# Mutating a nanobody against a Micromonospora PknH-like domain

A phenylalanine on a loop was the landmark of this binding site, set beside strands bearing a mix of aromatic and charged side chains. The target was a PknH-like extracellular domain-containing protein from Micromonospora, and the binder was a nanobody. All the structures and effects described here were computed, by predicting each complex and assessing its interface, and none was measured.

Target sequence: MRTKTGHEANLRVEASTPATAEEAASLYRGTRQATGMASAGPVAGVGEEAEAFTKQSTPGFKYAEYMVHSRTGNLVVKVWLAVGGDSFTPTETLAARAVAILSATRSAVPVA

Starting nanobody: QVQLQESGGGLVQSGGSLRLSCAASRNISSFLFMGWYRQAPGNQRELVASINIGGRTKYVDSVKGRFTISRDIAENTVYLQMNSLNPEDTAVYYCKGTEPRRWSLGDYWGKGTQVTVSS

Co-folded model of the target and the binder:
């Protein structure tokens, strides 16, 4: 995935509908451990509960990671985005992109 | 799981050359970043040279013009050619690779190879 000049982007999206509310809540709660990133707080407007995580690292290039996940009923959607280049992509820019992807993904999951 | 194995370290006189190799246990074309770090006694581990997935390279100022990072994707190997070595280059040299995991960037480190530059 391409971004502005000289930046490299990586994206992962998963949508899951476990059979029970307990499984969905467990899947949602597991995100923090699975990502290992610092919480950036709750995110409004994308589910019954939603939280974001962020990290910056400098392995020779400047990487900024942003993850957001949400749960609504038994639907859990997770979006992880990483962008690297000569400068850190601002967290606000990553947040806008990741939240837009999460919202689009939620809307695309069929309702029974 | 990726294993990285460094080789090519040793003792060399000032002004000499060495080539370090970092062999990966699988295909390196998916790595966003591979690089060489070094750590001298009493110092923090520092980046020396890096190469990204697109083939762009970066070097710390102290090694520019003397060191060259390169890779051979067919051999799953990253190299550090070190020329015009001086005693300040003495350190354990580590290979690092970074690739996407499921929900994070994941780092892999080699065990290191000693480089000793005598005066």
């Amino acid at each position: 995935m391409r971004t502005k000049t000289g930046h490299e982007a990586n994206l992962r999206v998963e949508a899951s509908t476990p059979a029970t509310a307990e499984e969905a809540a467990s899947l949602y709660r597991g995100t923090r451990q699975a990502t290992g990133m610092a919480s950036a707080g709750p995110v409004a407007g994308v589910g019954e509960e939603a939280e974001a995580f962020t990290k910056q690292s400098t392995p020779g290039f400047k990487y900024a990671e942003y993850m957001v996940h949400s749960r609504t009923g038994n639907l859990v959607v997770k979006v992880w985005l990483a962008v690297g280049g000569d400068s850190f992509t601002p967290t606000e820019t990553l947040a806008a992109r990741a939240v837009a992807i999460l919202s689009a993904t939620r809307s695309a999951v069929p309702v029974a | 799981q990726v294993q990285l194995q460094e080789s090519g370290g040793g003792l060399v006189q000032s002004g000499g050359s060495l080539r370090l190799s970092c062999a990966a246990s699988r295909n390196i074309s998916s790595f966003l970043f591979m690089g060489w770090y070094r750590q001298a006694p009493g110092n923090q581990r520092e980046l020396v040279a890096s190469i990204n997935i697109g083939g762009r390279t970066k070097y710390v100022d102290s090694v520019k013009g003397r060191f060259t990072i390169s890779r051979d994707i067919a051999e799953n190997t990253v190299y550090l050619q070190m020329n015009s070595l001086n005693p300040e280059d003495t350190a354990v040299y580590y290979c690092k690779g970074t690739e996407p995991r499921r929900w994070s960037l994941g780092d892999y480190w080699g065990k290191g190879t000693q480089v000793t530059v005598s005066s």

Numbering runs sequentially along each chain, with no antibody scheme. At the start, the nanobody's CDR2 gathered around that phenylalanine, target F61, while CDR3 lay across the strands near target W80 and CDR1 touched both regions. Each mutant was made from, and compared with, the best design so far, called the working design.

## W to Y at position 103

Changing W to Y at position 103, in CDR3, was expected to reduce affinity. The tryptophan had rested against target R12, E14, T35, M67, K78 and W80, with a backbone hydrogen bond to T35. The mutant could not be placed reliably. Tyrosine's smaller ring may have been unable to span so broad a patch.

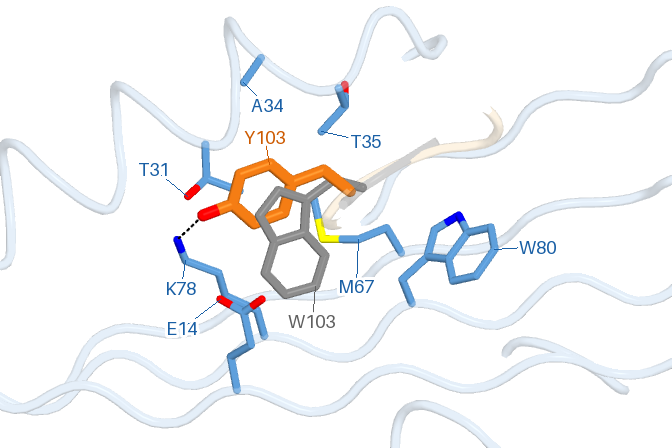
W to Y at position 103, with the old side chain in gray, the new one in orange, and target residues including E14, M67, K78 and W80 in blue. Each close-up shows one of several predicted models, with close polar atoms joined by dashes; only those that persist from model to model count as bonds in the text.

## L to N at position 105

With L to N at position 105, the modelled interaction got much weaker. This CDR3 leucine had nestled against target Y63, E65 and W80, and no dependable pose emerged without it. A polar amide was probably a poor substitute for hydrocarbon beside those aromatic rings.

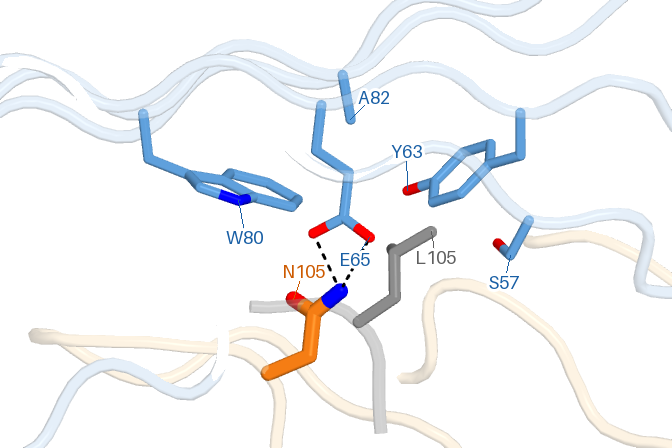
L to N at position 105, near target Y63, E65 and W80.

## G to A at position 54

The CDR2 mutation G to A at position 54 was predicted to be neutral and was not kept. Both residues merely grazed target E8, suggesting room for a methyl group but little use for one.

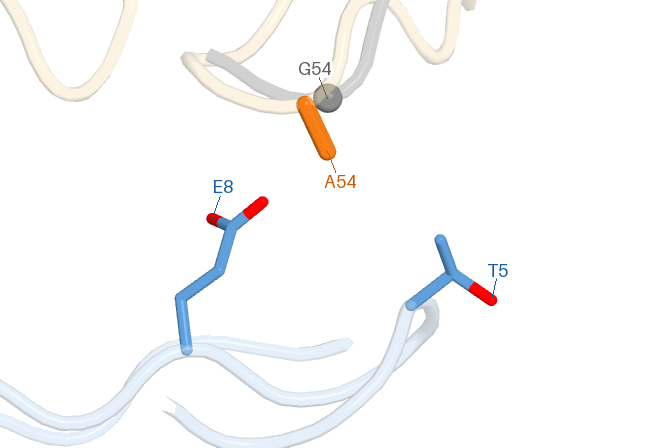
G to A at position 54, with target T5 and E8.

## N to I at position 52

Swapping N to I at position 52, also in CDR2, gave a far poorer predicted binder. The asparagine had hydrogen-bonded to target E8 and leaned on F61, whereas the mutant's placement was uncertain. Isoleucine is both nonpolar and branched near the backbone, and either property could have been responsible.

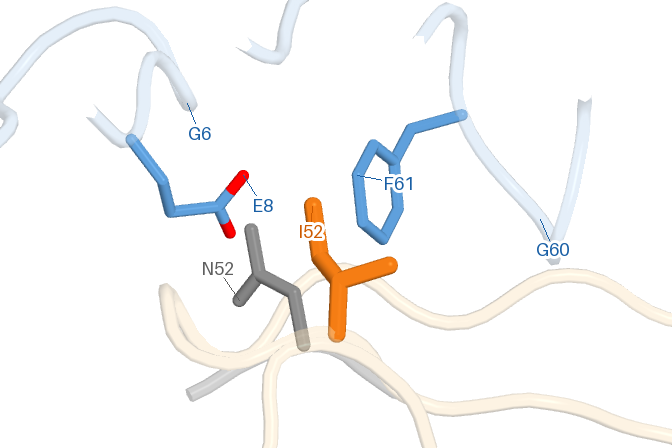
N to I at position 52, beside target E8, G60 and F61.

## S to P at position 104

In CDR3, S to P at position 104 was expected to hurt badly. The serine had only brushed target T35, E65 and W80, so its contacts hardly explained why the mutant lacked a convincing pose. Proline restricts the backbone and may have displaced the nanobody's neighboring W103 and L105.

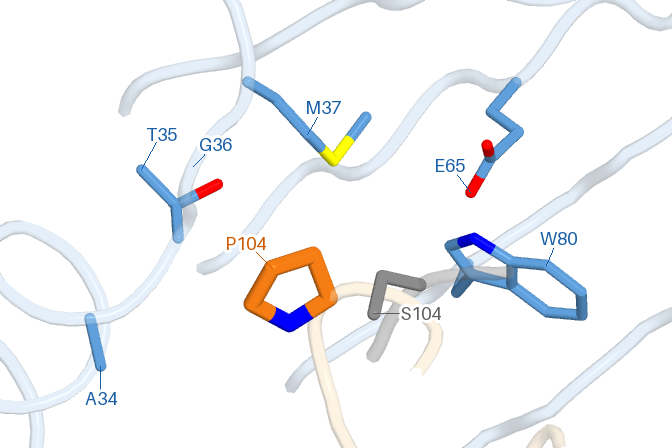
S to P at position 104, near target T35, M37, E65 and W80.

## K to R at position 58

The mutation K to R at position 58 was predicted to be deleterious. The CDR2 lysine had lain against target F61 and formed a salt bridge with D86. Arginine touched both but lost the salt bridge, while binder F33 gained contact with target Y63. Positive charge alone was apparently insufficient without the geometry to pair it.

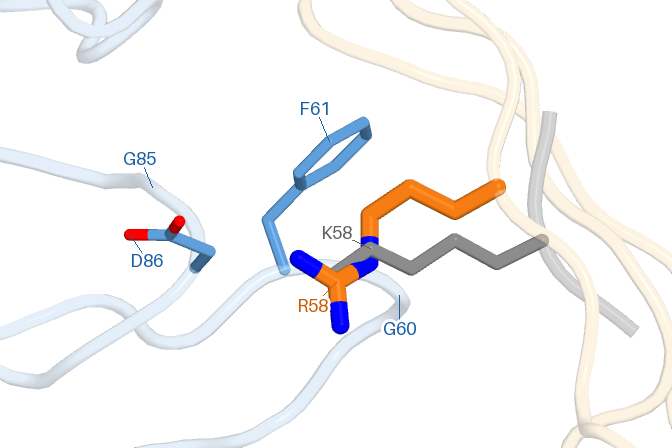
K to R at position 58, with target F61 and D86.

## R to P at position 56

Predicted affinity fell sharply with R to P at position 56. This CDR2 arginine had also touched target F61 and paired with D86, and the mutant had no trustworthy bound arrangement. Proline removed the charge and reach, and may have distorted the loop too.

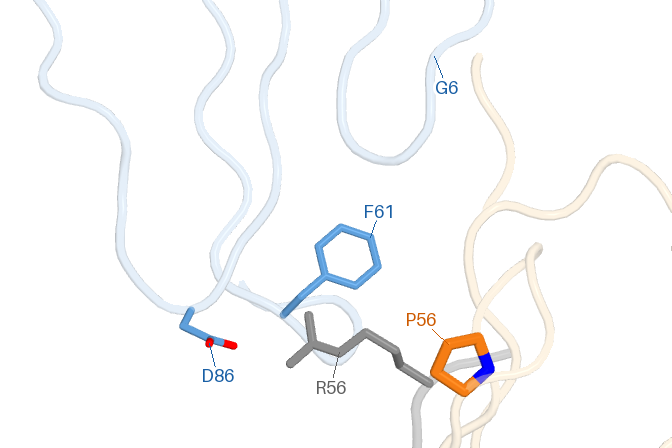
R to P at position 56, near target G6, F61 and D86.

## R to D at position 102 and W to D at position 103

Together, R to D at position 102 and W to D at position 103 were predicted to be strongly deleterious. Binder R102 had formed a salt bridge with target E14, next to the broad footprint of W103. The mutant could not be confidently positioned. Losing the large ring and bringing acids near E14 were both plausible causes, but their effects could not be separated.

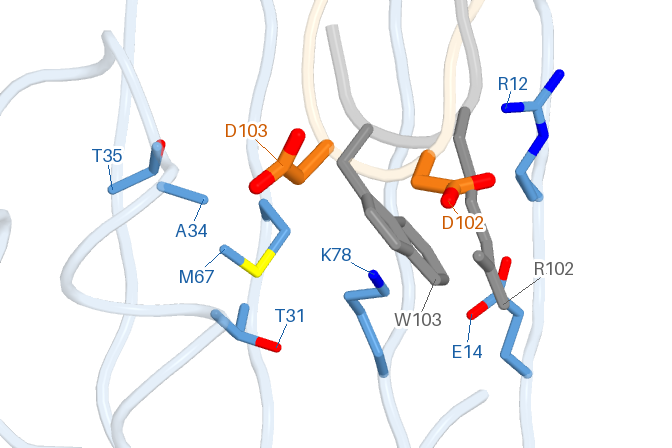
R to D at position 102 and W to D at position 103, among target R12, E14, T35, M67 and K78.

## R to G at position 102

Changing R to G at position 102 was expected to enhance affinity, and this mutant replaced the starting sequence as the working design. The arginine had paired with target E14 but also pressed close to the positively charged target R12. Glycine gave up both side-chain interactions and kept the backbone hydrogen bond to R12.

Nearby, binder S104 gained a hydrogen bond to the backbone of target T35 and contact with M37, while binder L105 gained a backbone hydrogen bond to target K55. Less repulsion and a more flexible backbone may have let CDR3 settle better.

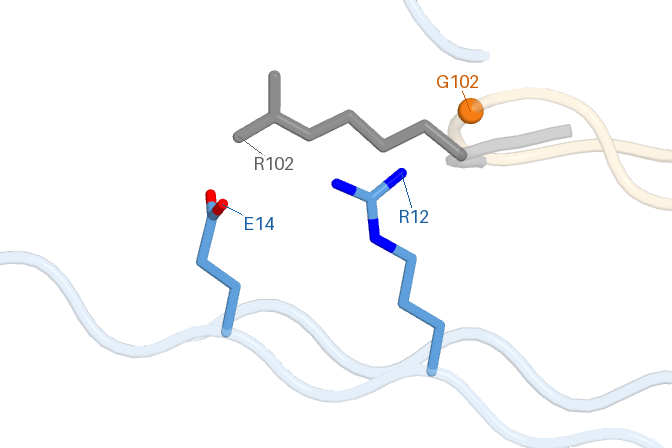
R to G at position 102, beside target R12 and E14.

## L to V at position 32

The CDR1 mutation L to V at position 32 gave a better predicted binder and was carried forward. Leucine had touched target N10 and Y63. Valine stayed against Y63 and added a backbone hydrogen bond to it, while binder P100 picked up contact with N10. The shorter side chain perhaps allowed a closer approach.

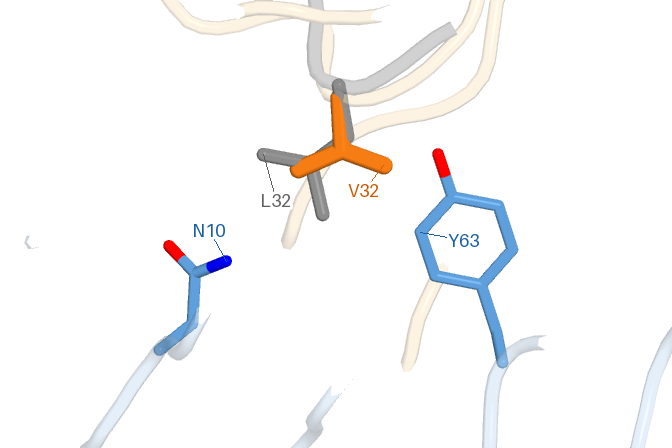
L to V at position 32, with target N10 and Y63.

## K to S at position 58 and L to N at position 105

Combining K to S at position 58 with L to N at position 105 made the modelled interaction far weaker. The lysine had engaged target G60, F61 and D86, and the leucine K55, Y63, E65 and W80. No reliable pose remained. The mutation at 105 had already been damaging alone, so the cost of serine at 58 stayed unknown.

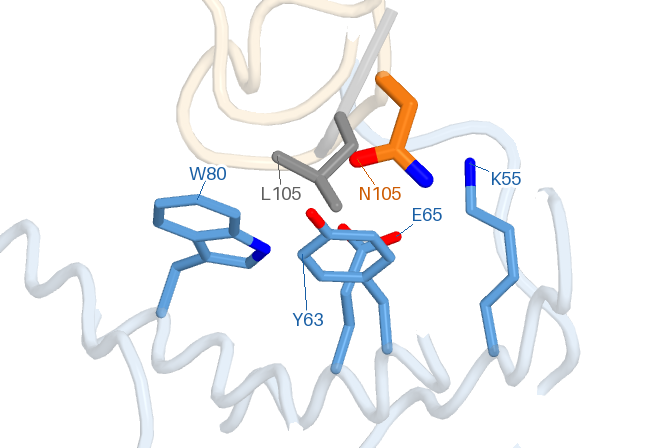
L to N at position 105, with the mutant laid onto the earlier design's pose near target K55, Y63, E65 and W80.

## S to D at position 104

Predicted binding hardly changed with S to D at position 104, so the serine stayed. Aspartate kept the contact with target M37 and hydrogen-bonded to the backbone of G36 instead of T35, seemingly an even trade. New contacts from binder F33 to target F61 and binder L105 to target A82 brought no evident advantage.

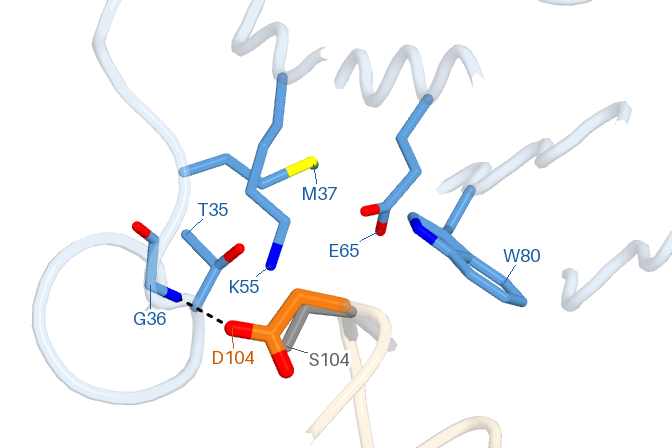
S to D at position 104, near target T35, G36 and M37.

## N to I at position 52 in the updated design

In this background, N to I at position 52 was expected to reduce affinity greatly, and again the pose was uncertain. This time the asparagine had rested on target F61 without hydrogen-bonding to E8. Loss of that bond therefore could not explain both results, which made a poor fit of isoleucine the likelier reason.

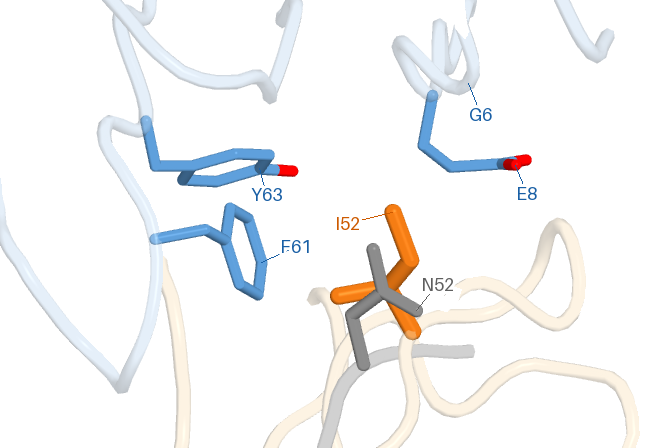
N to I at position 52, with target E8, F61 and Y63.

## F to V at position 33 and G to N at position 54

Pairing F to V at position 33 with G to N at position 54 made the modelled interaction much stronger, and both mutations entered the working design. In CDR1, F33 had by then been lying against target P59 and Y63. Valine reached those and F61 as well, while the new N54 touched target R2.

The surroundings shifted too. Binder V32 met target E8, and binder T98 met target P59. The hydrogen bonds from binder V32 to target Y63 and binder K58 to target G60 disappeared, as did binder P100's contact with target N10. This mutant alone could not show which mutation mattered.

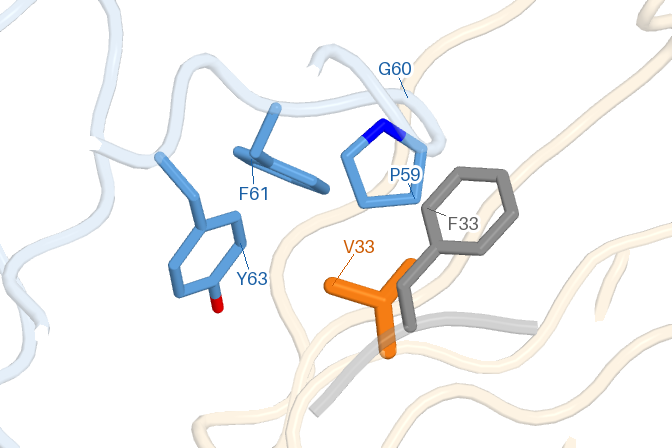
F to V at position 33, among target P59, G60, F61 and Y63.

## N to G at position 54

Reverting N to G at position 54 was predicted to be neutral, and N54 was retained. Glycine lost the contact with target R2 and made no consistent replacement. Because the earlier gain survived, it belonged mainly to V33, whose compact side chain probably fitted the target's loop better than phenylalanine had.

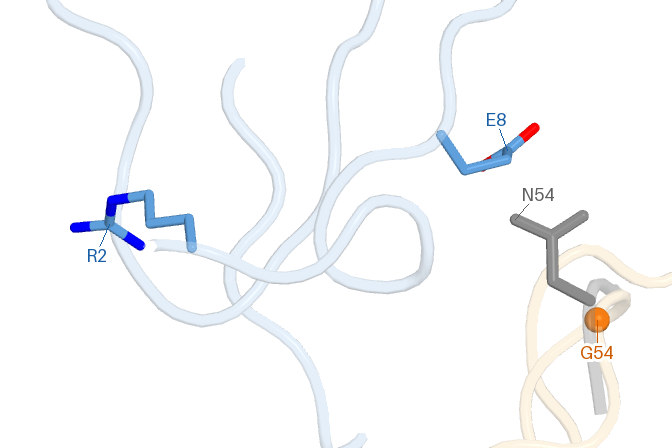
N to G at position 54, with target R2 and E8.

## R to K at position 56

The swap of R to K at position 56 was expected neither to help nor to hurt, and was not adopted. Lysine preserved the contact with target F61 and the salt bridge to D86, although binder V32 lost touch with target E8. Either long, positive side chain seemed to serve here.

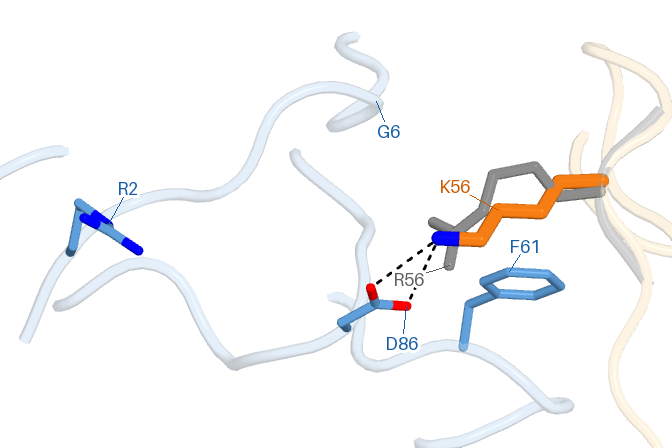
R to K at position 56, beside target F61 and D86.

## V to M at position 33 and S to N at position 104

The mutant carrying V to M at position 33 and S to N at position 104 was a much poorer predicted binder and was set aside. Methionine touched target P59 and F61 but lost Y63, while asparagine preserved serine's contacts with target T35 and M37. Binder V32 regained its hydrogen bond to target Y63, and binder P100 its contact with target N10. The lost packing cast suspicion on methionine, but neither mutation was tested alone.

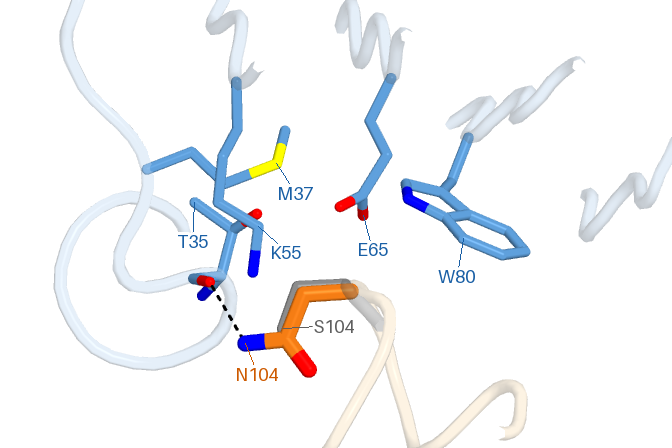
S to N at position 104, near target T35, M37 and W80.

## The final design and what the target wanted

The best design overall carried L to V at position 32, F to V at position 33, G to N at position 54 and R to G at position 102. It was a far better predicted binder than the start, with a confidently modelled interface.

Final nanobody: QVQLQESGGGLVQSGGSLRLSCAASRNISSFVVMGWYRQAPGNQRELVASININGRTKYVDSVKGRFTISRDIAENTVYLQMNSLNPEDTAVYYCKGTEPRGWSLGDYWGKGTQVTVSS

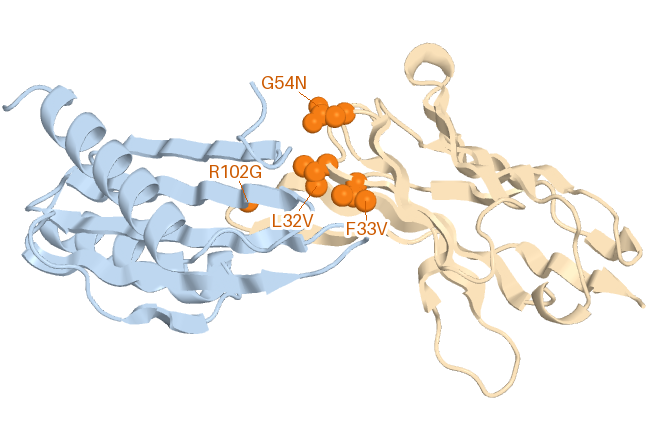
The whole final complex, with the target in pale blue, the binder in pale orange and the side chains that differ from the start as orange spheres.

Over the target's strands, the predictions favored a large aromatic at binder position 103 and a hydrophobic leucine at 105, both against target W80. Glycine at 102 was preferred to an arginine crowding target R12, and position 104 accepted serine or aspartate, each hydrogen-bonding to the target's backbone.

Around target F61 and Y63, they favored compact valines at binder positions 32 and 33, with asparagine at 52. Target D86 was best met by lysine at 58 and either arginine or lysine at 56, while position 54 tolerated glycine, alanine and asparagine alike. The predictions argued against proline at 56 or 104, isoleucine at 52, arginine at 58, a smaller ring at 103 and a polar amide at 105.